The binder covers a mostly helical surface of the 50S ribosomal protein L7ae from Bacillota, where a hydrophobic patch of tyrosine, leucine, phenylalanine and methionine is bordered by charged side chains, many of them arginines.

Target sequence: MKNRNSEAGKFYSYLGLAMRAGRVVSGEDAVESAARRGKVQLLIVAEDASENTRRKFSALARSYRIPEVISGKKELLGQAMGRAPRAVVGVTDRGFARMLSESVQGSVQENDEE

Starting minibinder, 71 residues: SEEELDEGLTWLERMDKVIAILEEHRGDPALYRRMIEKALEHTAKLDGKTRAEAREIMAELLAEVRALAAQ

The predicted pose of the binder on its target:
């Protein structure tokens, strides 16, 4: 059993679990609304989201102090949740937010103990 | 004491095993839903926990999901 997993596949699997547990909102309007109400614990923006979308949600994340990851392709994010392609996803549970964040960090570098 | 049991599984690696079991049982909706409920209960405990504590939380989840799969 190795310490490093296939990170792209694991990220999408964790997102799918969070969706099935009812702890995900997706789509720009729904995510923006949930973020403004303080419900979003992690903001995921697709790697292939438009530049305007990325700027809007980066500003939103900063304003509400929401951790943000740029991860996943729109189509694959949608597939993980059983939905159409999604440029923006909000995770509404701190446990799932931590799980998803650490899966992204784990795929990049493992010498950081955060 | 427990952070490295030479087994080597991180808390995320334990979650990977949980998800694999869930996928094996998608054809049984009641069992699948029960496993999702257990996952939600345990992931709700992760906020504010150390990696050692998260590892133990996921060990408990994995054991419970395996027990459900064996019934």
């Amino acid at each position: 059993m190795k310490n490093r997993n296939s990170e792209a596949g694991k990220f999408y699997s964790y997102l799918g679990l969070a969706m099935r547990a009812g702890r995900v909102v997706s789509g720009e309007d729904a995510v923006e609304s949930a973020a403004r109400r303080g419900k979003v614990q992690l903001l995921i923006v697709a790697e292939d989201a438009s530049e305007n979308t990325r700027r809007k949600f980066s500003a939103l994340a900063r304003s509400y102090r929401i951790p943000e990851v740029i991860s996943g392709k729109k189509e694959l994010l949608g597939q993980a949740m059983g939905r159409a392609p999604r440029a923006v996803v909000g995770v509404t549970d701190r446990g799932f937010a931590r799980m998803l964040s650490e899966s992204v960090q784990g795929s990049v570098q493992e010498n950081d103990e955060e | 004491s427990e952070e490295e049991l030479d087994e080597g599984l991180t808390w995320l690696e334990r979650m990977d095993k949980v998800i694999a079991i869930l996928e094996e049982h998608r054809g049984d909706p009641a069992l699948y839903r029960r496993m999702i409920e257990k996952a939600l209960e345990h992931t709700a405990k992760l906020d504010g926990k150390t990696r050692a504590e998260a590892r133990e939380i996921m060990a408990e989840l994995l054991a419970e999901v395996r027990a459900l799969a064996a019934q």

The binder's first helix lies against target Tyr14, Leu17, Met99 and Glu102. Its second helix runs from target Arg20 and Ala21 to Gly95 and Phe96, and the loop that follows meets target Arg94 and Arg98. All structures and binding effects described here are inferred by computation, not observed in experiments. Each step mutates the incumbent, the best design up to that point.

The first step changes leucine 46 to valine, and the variant ranks higher than the starting design. At the end of the second helix, valine keeps both the packing on target Gly95 and the backbone hydrogen bond to target Arg98. Binder Thr43 now also rests on that glycine, suggesting that the shorter side chain lets the helix settle more closely. Val46 is carried forward.

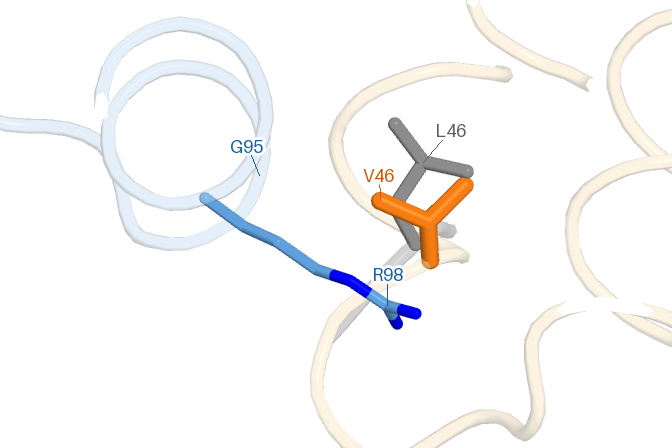
Leucine 46 to valine beside target Gly95 and Arg98, with the old side chain gray, the new one orange and target residues blue. These views use one predicted model apiece and draw its polar contacts as dashes; some don't hold up in repeat predictions, and the text doesn't count them.

With glutamate 23 to leucine, predicted affinity falls sharply. Glu23, in the first helix, forms a salt bridge with target Arg20, whereas the variant cannot be placed reliably on the target. Leucine cannot pair with a charge, but that alone does not establish the cause of so large a loss.

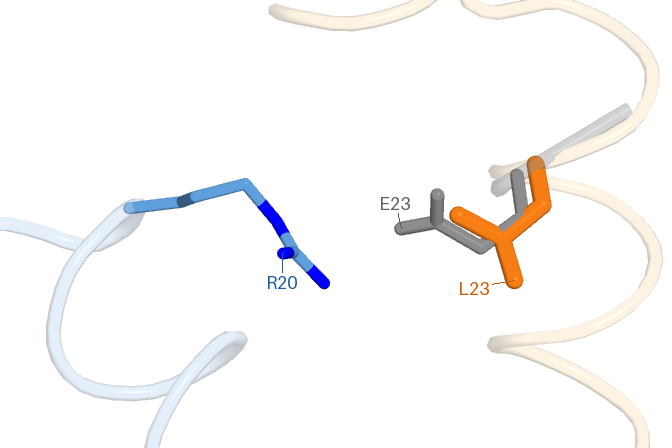
Glutamate 23 to leucine near target Arg20, with the variant overlaid on the earlier design's pose.

Threonine 50 to aspartate and arginine 55 to tyrosine, made together, are strongly disfavored by the calculation. Thr50 in the loop only grazes target Arg98, and Arg55 in the third helix has no consistent partner on the target. The variant's binding mode is uncertain, and these sparse contacts do not explain why.

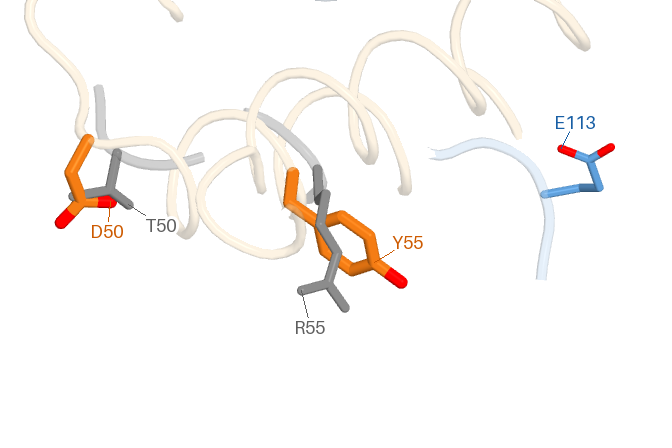
Threonine 50 to aspartate and arginine 55 to tyrosine, with target Glu113.

The next step pairs methionine 15 to glycine with leucine 40 to alanine, and computed binding goes down steeply. Binder Met15 lies against target Tyr14, Leu17 and Met99, and binder Leu40 against target Ala21, Arg23 and Phe96. No dependable complex emerges once both are truncated. Lost hydrophobic bulk is a likely cause, and glycine may also loosen the first helix, but the two mutations cannot be judged separately.

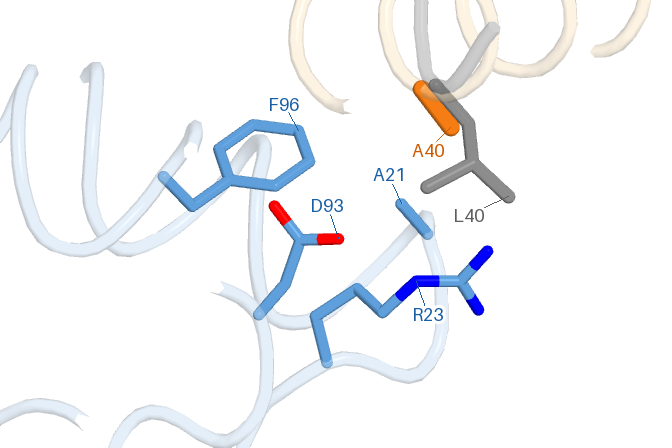
Leucine 40 to alanine among target Ala21, Arg23, Asp93 and Phe96.

Changing arginine 51 to tyrosine gives a design expected to be a much weaker binder. Arg51, early in the third helix, touches target Glu114 and sits near the like charge of target Arg98. Tyrosine would relieve that repulsion, yet the variant has no well-defined position on the target. The arginine may be useful near the target's acidic tail.

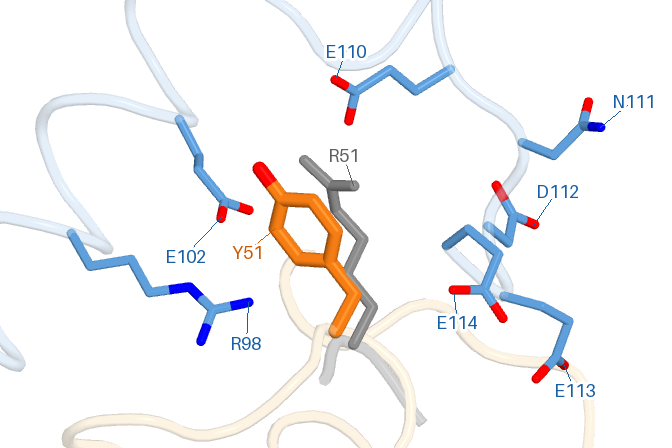
Arginine 51 to tyrosine, overlaid on the earlier design's pose, with target Arg98, Glu102 and Glu110 through Glu114.

When alanine 39 to valine is combined with methionine 58 to alanine, predicted affinity rises sharply. Ala39 in the second helix scarcely reaches target Leu17, whereas valine packs against both Leu17 and Phe96 of the target. Binder position 58, in the third helix, has no steady contact in either form. Binder Met15 and Ile36 lose their packing on target Leu17 and Arg20, respectively. Better filling of the hydrophobic patch by valine is a plausible explanation, although neither mutation is tested alone. The double mutant becomes the incumbent.

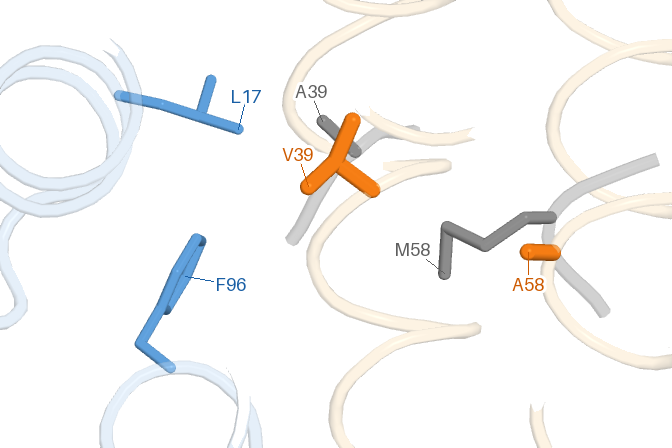
Alanine 39 to valine and methionine 58 to alanine, with target Leu17 and Phe96.

Threonine 50 to glutamine ranks lower than this new incumbent. Either residue only brushes target Arg98 and Glu113, so the contacts leave the difference unexplained.

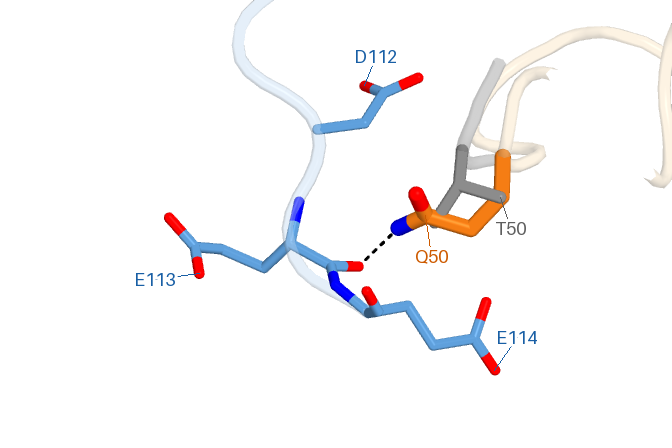
Threonine 50 to glutamine near target Asp112, Glu113 and Glu114.

The calculation heavily disfavors leucine 22 to isoleucine together with alanine 54 to aspartate. Both sites are marginal to the interface, with binder Leu22 just reaching target Leu17 and binder Ala54 just reaching target Arg98. The variant finds no convincing placement. A branch close to the helical backbone or a charge in a confined spot could disturb the binder's own packing, though this is conjecture.

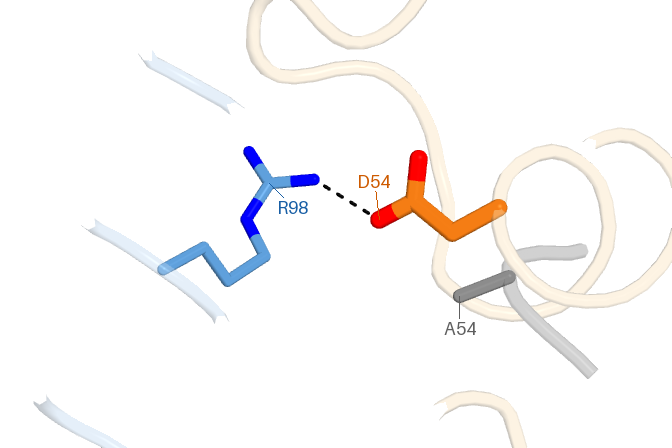
Alanine 54 to aspartate beside target Arg98.

On mutation of arginine 51 to methionine, computed binding goes down. In the current incumbent, Arg51 forms salt bridges with target Glu102 and Asp112, while methionine makes only glancing contact with target Arg98, Glu102 and Gln109. Methionine is also long and flexible, which points to the missing positive charge as the likely cost.

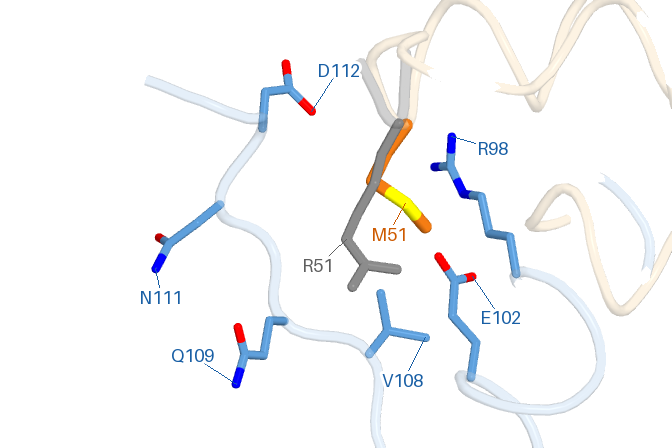
Arginine 51 to methionine, with target Arg98, Glu102, Gln109 and Asp112.

Tryptophan 11 to leucine, accompanied by the reversion of alanine 58 to methionine, ranks far lower. Trp11 in the first helix spreads across target Arg98, Met99 and Glu102 and hydrogen bonds to the glutamate. Leucine, smaller and without a side-chain donor, hardly reaches the latter two. New packing appears, of binder Met58 on target Met99, binder Met15 on target Tyr14 and Leu17, and binder Ile19 on target Ser13, but it does not compensate. Loss of the indole is the likelier cause, although it is not isolated.

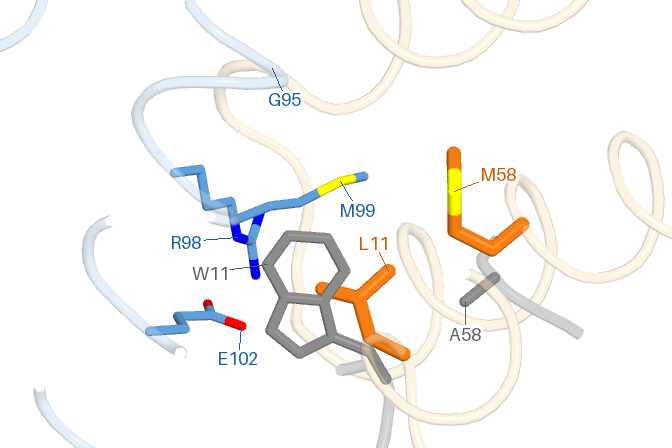
Tryptophan 11 to leucine and alanine 58 to methionine, with target Gly95, Arg98, Met99 and Glu102.

A step combining aspartate 16 to leucine and aspartate 47 to isoleucine brings a large fall in predicted affinity. Binder Asp16 lies against target Lys10 and hydrogen bonds to target Tyr14, while Asp47 in the binder's loop forms a salt bridge with target Arg94. The variant yields no trustworthy arrangement, perhaps because hydrocarbon side chains cannot satisfy these polar partners.

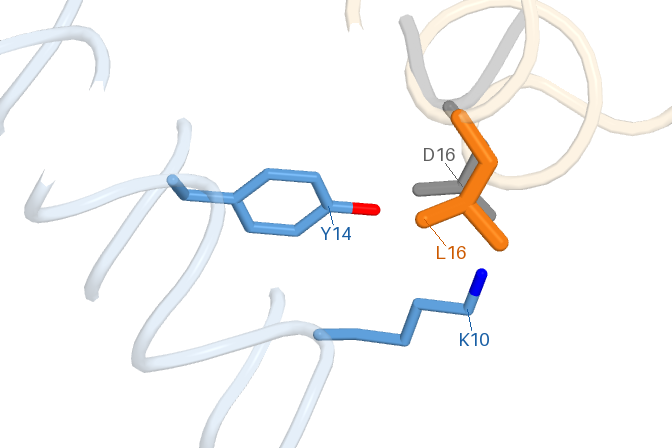
Aspartate 16 to leucine near target Lys10 and Tyr14, overlaid on the earlier design's pose.

Isoleucine 19 to valine with aspartate 47 to methionine is strongly disfavored by the calculation. Valine, one carbon shorter, keeps target Tyr14 but no longer reaches target Leu17. Methionine still leans on target Arg94 but cannot form the salt bridge. Binder Thr43 gains a hydrogen bond to target Asp93, while binder Trp11 loses its bond to target Glu102. Either mutation, or both, could be responsible.

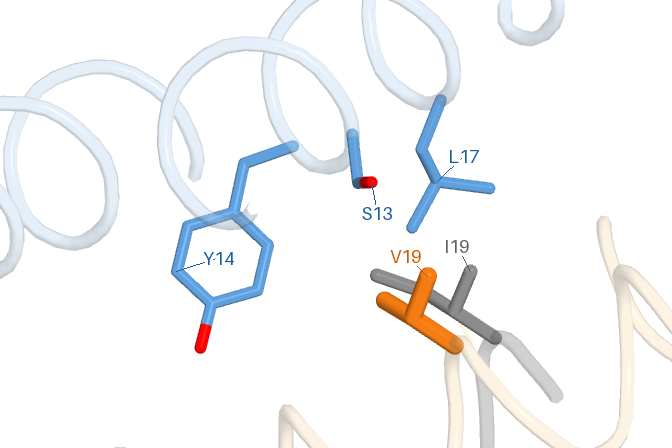
Isoleucine 19 to valine beside target Ser13, Tyr14 and Leu17.

The variant carrying alanine 54 to tyrosine is expected to be a far weaker binder. The alanine makes only slight contact with target Arg98, and with tyrosine the complex is poorly defined. There may be little room at this point of the third helix, which would also fit the earlier variant containing aspartate here.

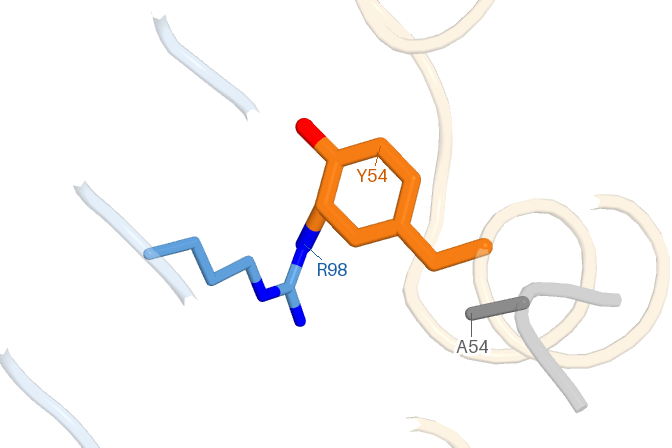
Alanine 54 to tyrosine beside target Arg98.

Aspartate 16 to lysine sends computed binding down steeply. The mutation removes the carboxylate that accepts a hydrogen bond from target Tyr14 and would put a positive charge next to target Lys10. No reliable complex is available to confirm this, but both substitutions tried here are consistent with a preference for an acid.

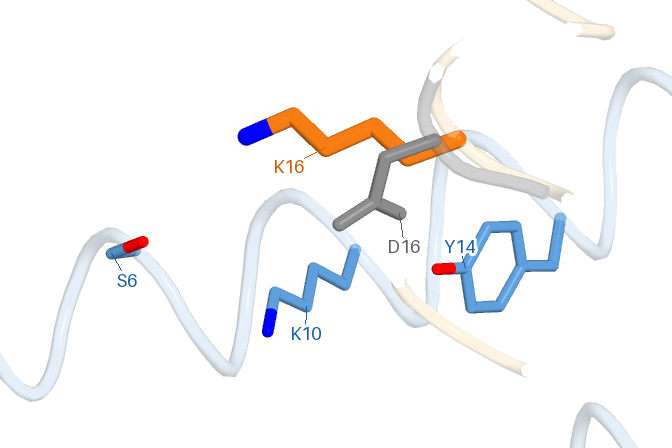
Aspartate 16 to lysine, with target Ser6, Lys10 and Tyr14.

With lysine 49 to tryptophan, the design ranks much lower. This loop residue hydrogen bonds to target Arg98 through its backbone, which tryptophan could in principle also do, yet the variant's placement is unresolved. The bulky ring may alter the shape of the loop that presents this backbone.

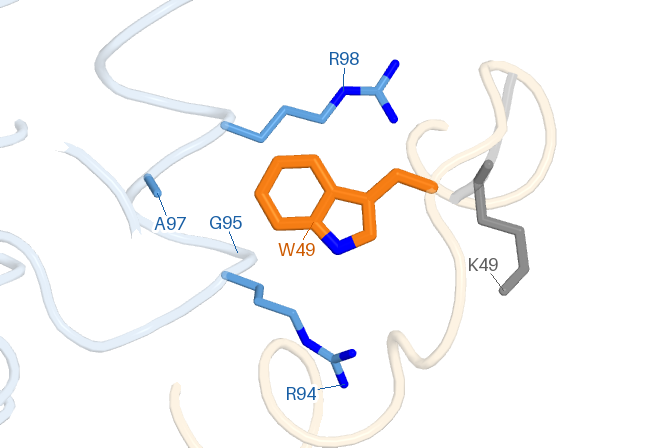
Lysine 49 to tryptophan near target Arg94, Gly95, Ala97 and Arg98.

Arginine 51 to tyrosine recurs, now in the incumbent bearing Val39 and Ala58, and predicted affinity again falls sharply. The salt bridges to target Glu102 and Asp112 give way to faint contacts with target Arg98, Gln109, Glu110 and Asp112. Binder Ile19 gains packing on target Ser13, but binder Trp11 loses its hydrogen bond to target Glu102. As with methionine, a neutral residue appears to suit these acidic neighbors less well.

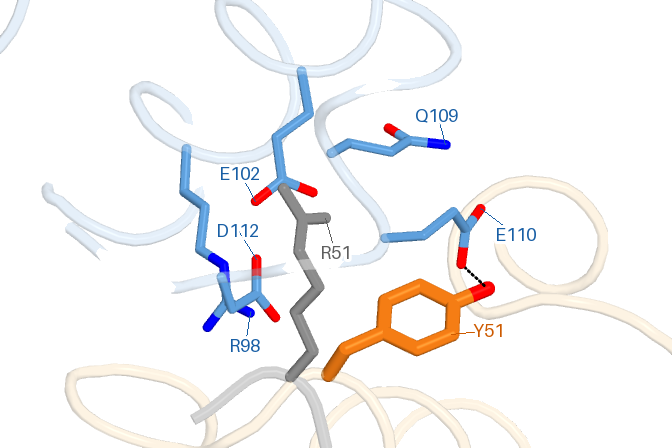
Arginine 51 to tyrosine, with target Arg98, Glu102, Gln109, Glu110 and Asp112.

Threonine 43 to methionine is favored by the calculation. From the second helix, threonine contacts target Gly95 and Phe96, and methionine keeps both while extending to target Met99. Its longer, flexible, nonpolar side chain probably covers more of the hydrophobic patch. Met43 joins the incumbent.

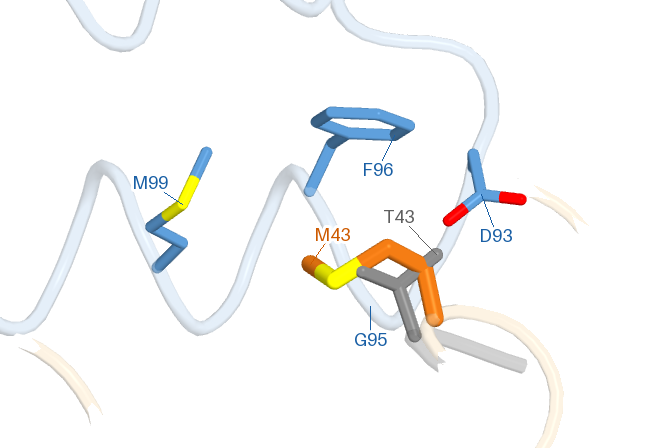
Threonine 43 to methionine among target Asp93, Gly95, Phe96 and Met99.

Glutamate 23 to tryptophan leaves computed binding essentially unchanged, and the incumbent is retained. The salt bridge to target Arg20 disappears, and tryptophan makes no lasting contact in its place. Binder Arg26 also ceases to lie near the like charge of that arginine, which may offset the loss. The bridge thus seems dispensable in this design, and the contacts do not explain why leucine fares so much worse in an earlier one.

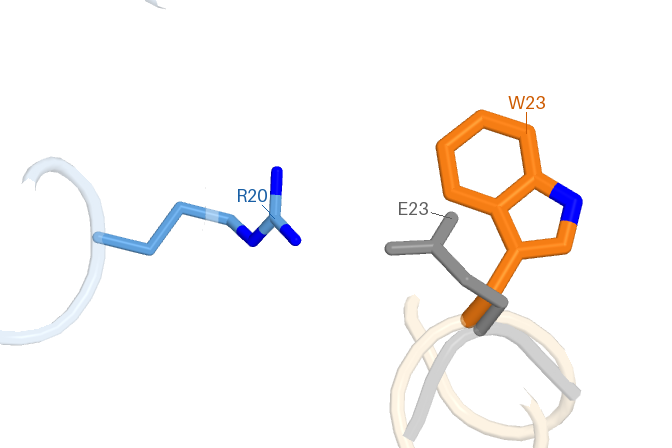
Glutamate 23 to tryptophan near target Arg20.

The best design overall carries leucine 46 to valine, alanine 39 to valine, methionine 58 to alanine and threonine 43 to methionine. It ranks far higher than the starting design, and its interface is predicted with confidence.

Final sequence: SEEELDEGLTWLERMDKVIAILEEHRGDPALYRRMIEKVLEHMAKVDGKTRAEAREIAAELLAEVRALAAQ

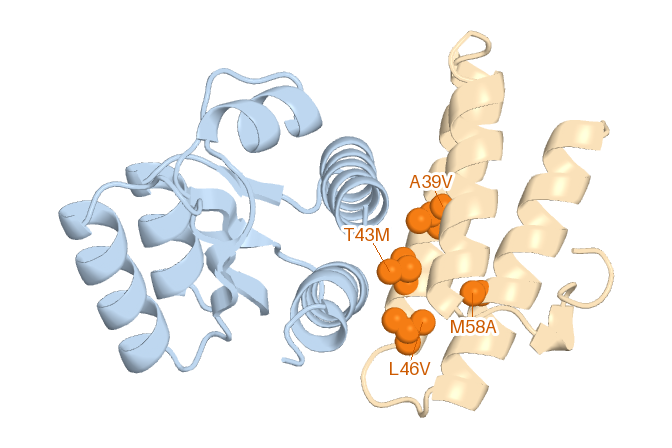
The whole final complex, with the target pale blue, the binder pale orange and the side chains that differ from the start as orange spheres.

Against this target, the predictions favor closely fitted nonpolar side chains over Leu17, Gly95, Phe96 and Met99. The binder's second helix supplies them with a compact valine at 46, a longer methionine at 43 and a valine at 39, the last supported only jointly with alanine at 58. Binder Trp11, Met15, Ile19 and Leu40 extend this packing. Variants that shrink them rank far lower, although each also carries a second mutation. Binder Leu12, Tyr32 and Ile36 contact the target too, but remain untested.

Around the hydrophobic patch, the predictions favor complementary charges on the binder: an acid at 16 facing target Lys10 and Tyr14, arginine at 51 facing target Glu102 and the acidic tail, and probably an acid at 47 facing target Arg94. Position 23 accepts glutamate or tryptophan, while leucine is disfavored in the one background tried. The calculations argue against reversing the charge at 16 or neutralizing it at 51, against replacing Thr50 with glutamine, and against placing large aromatic rings at binder positions 49 and 54, beside target Arg98.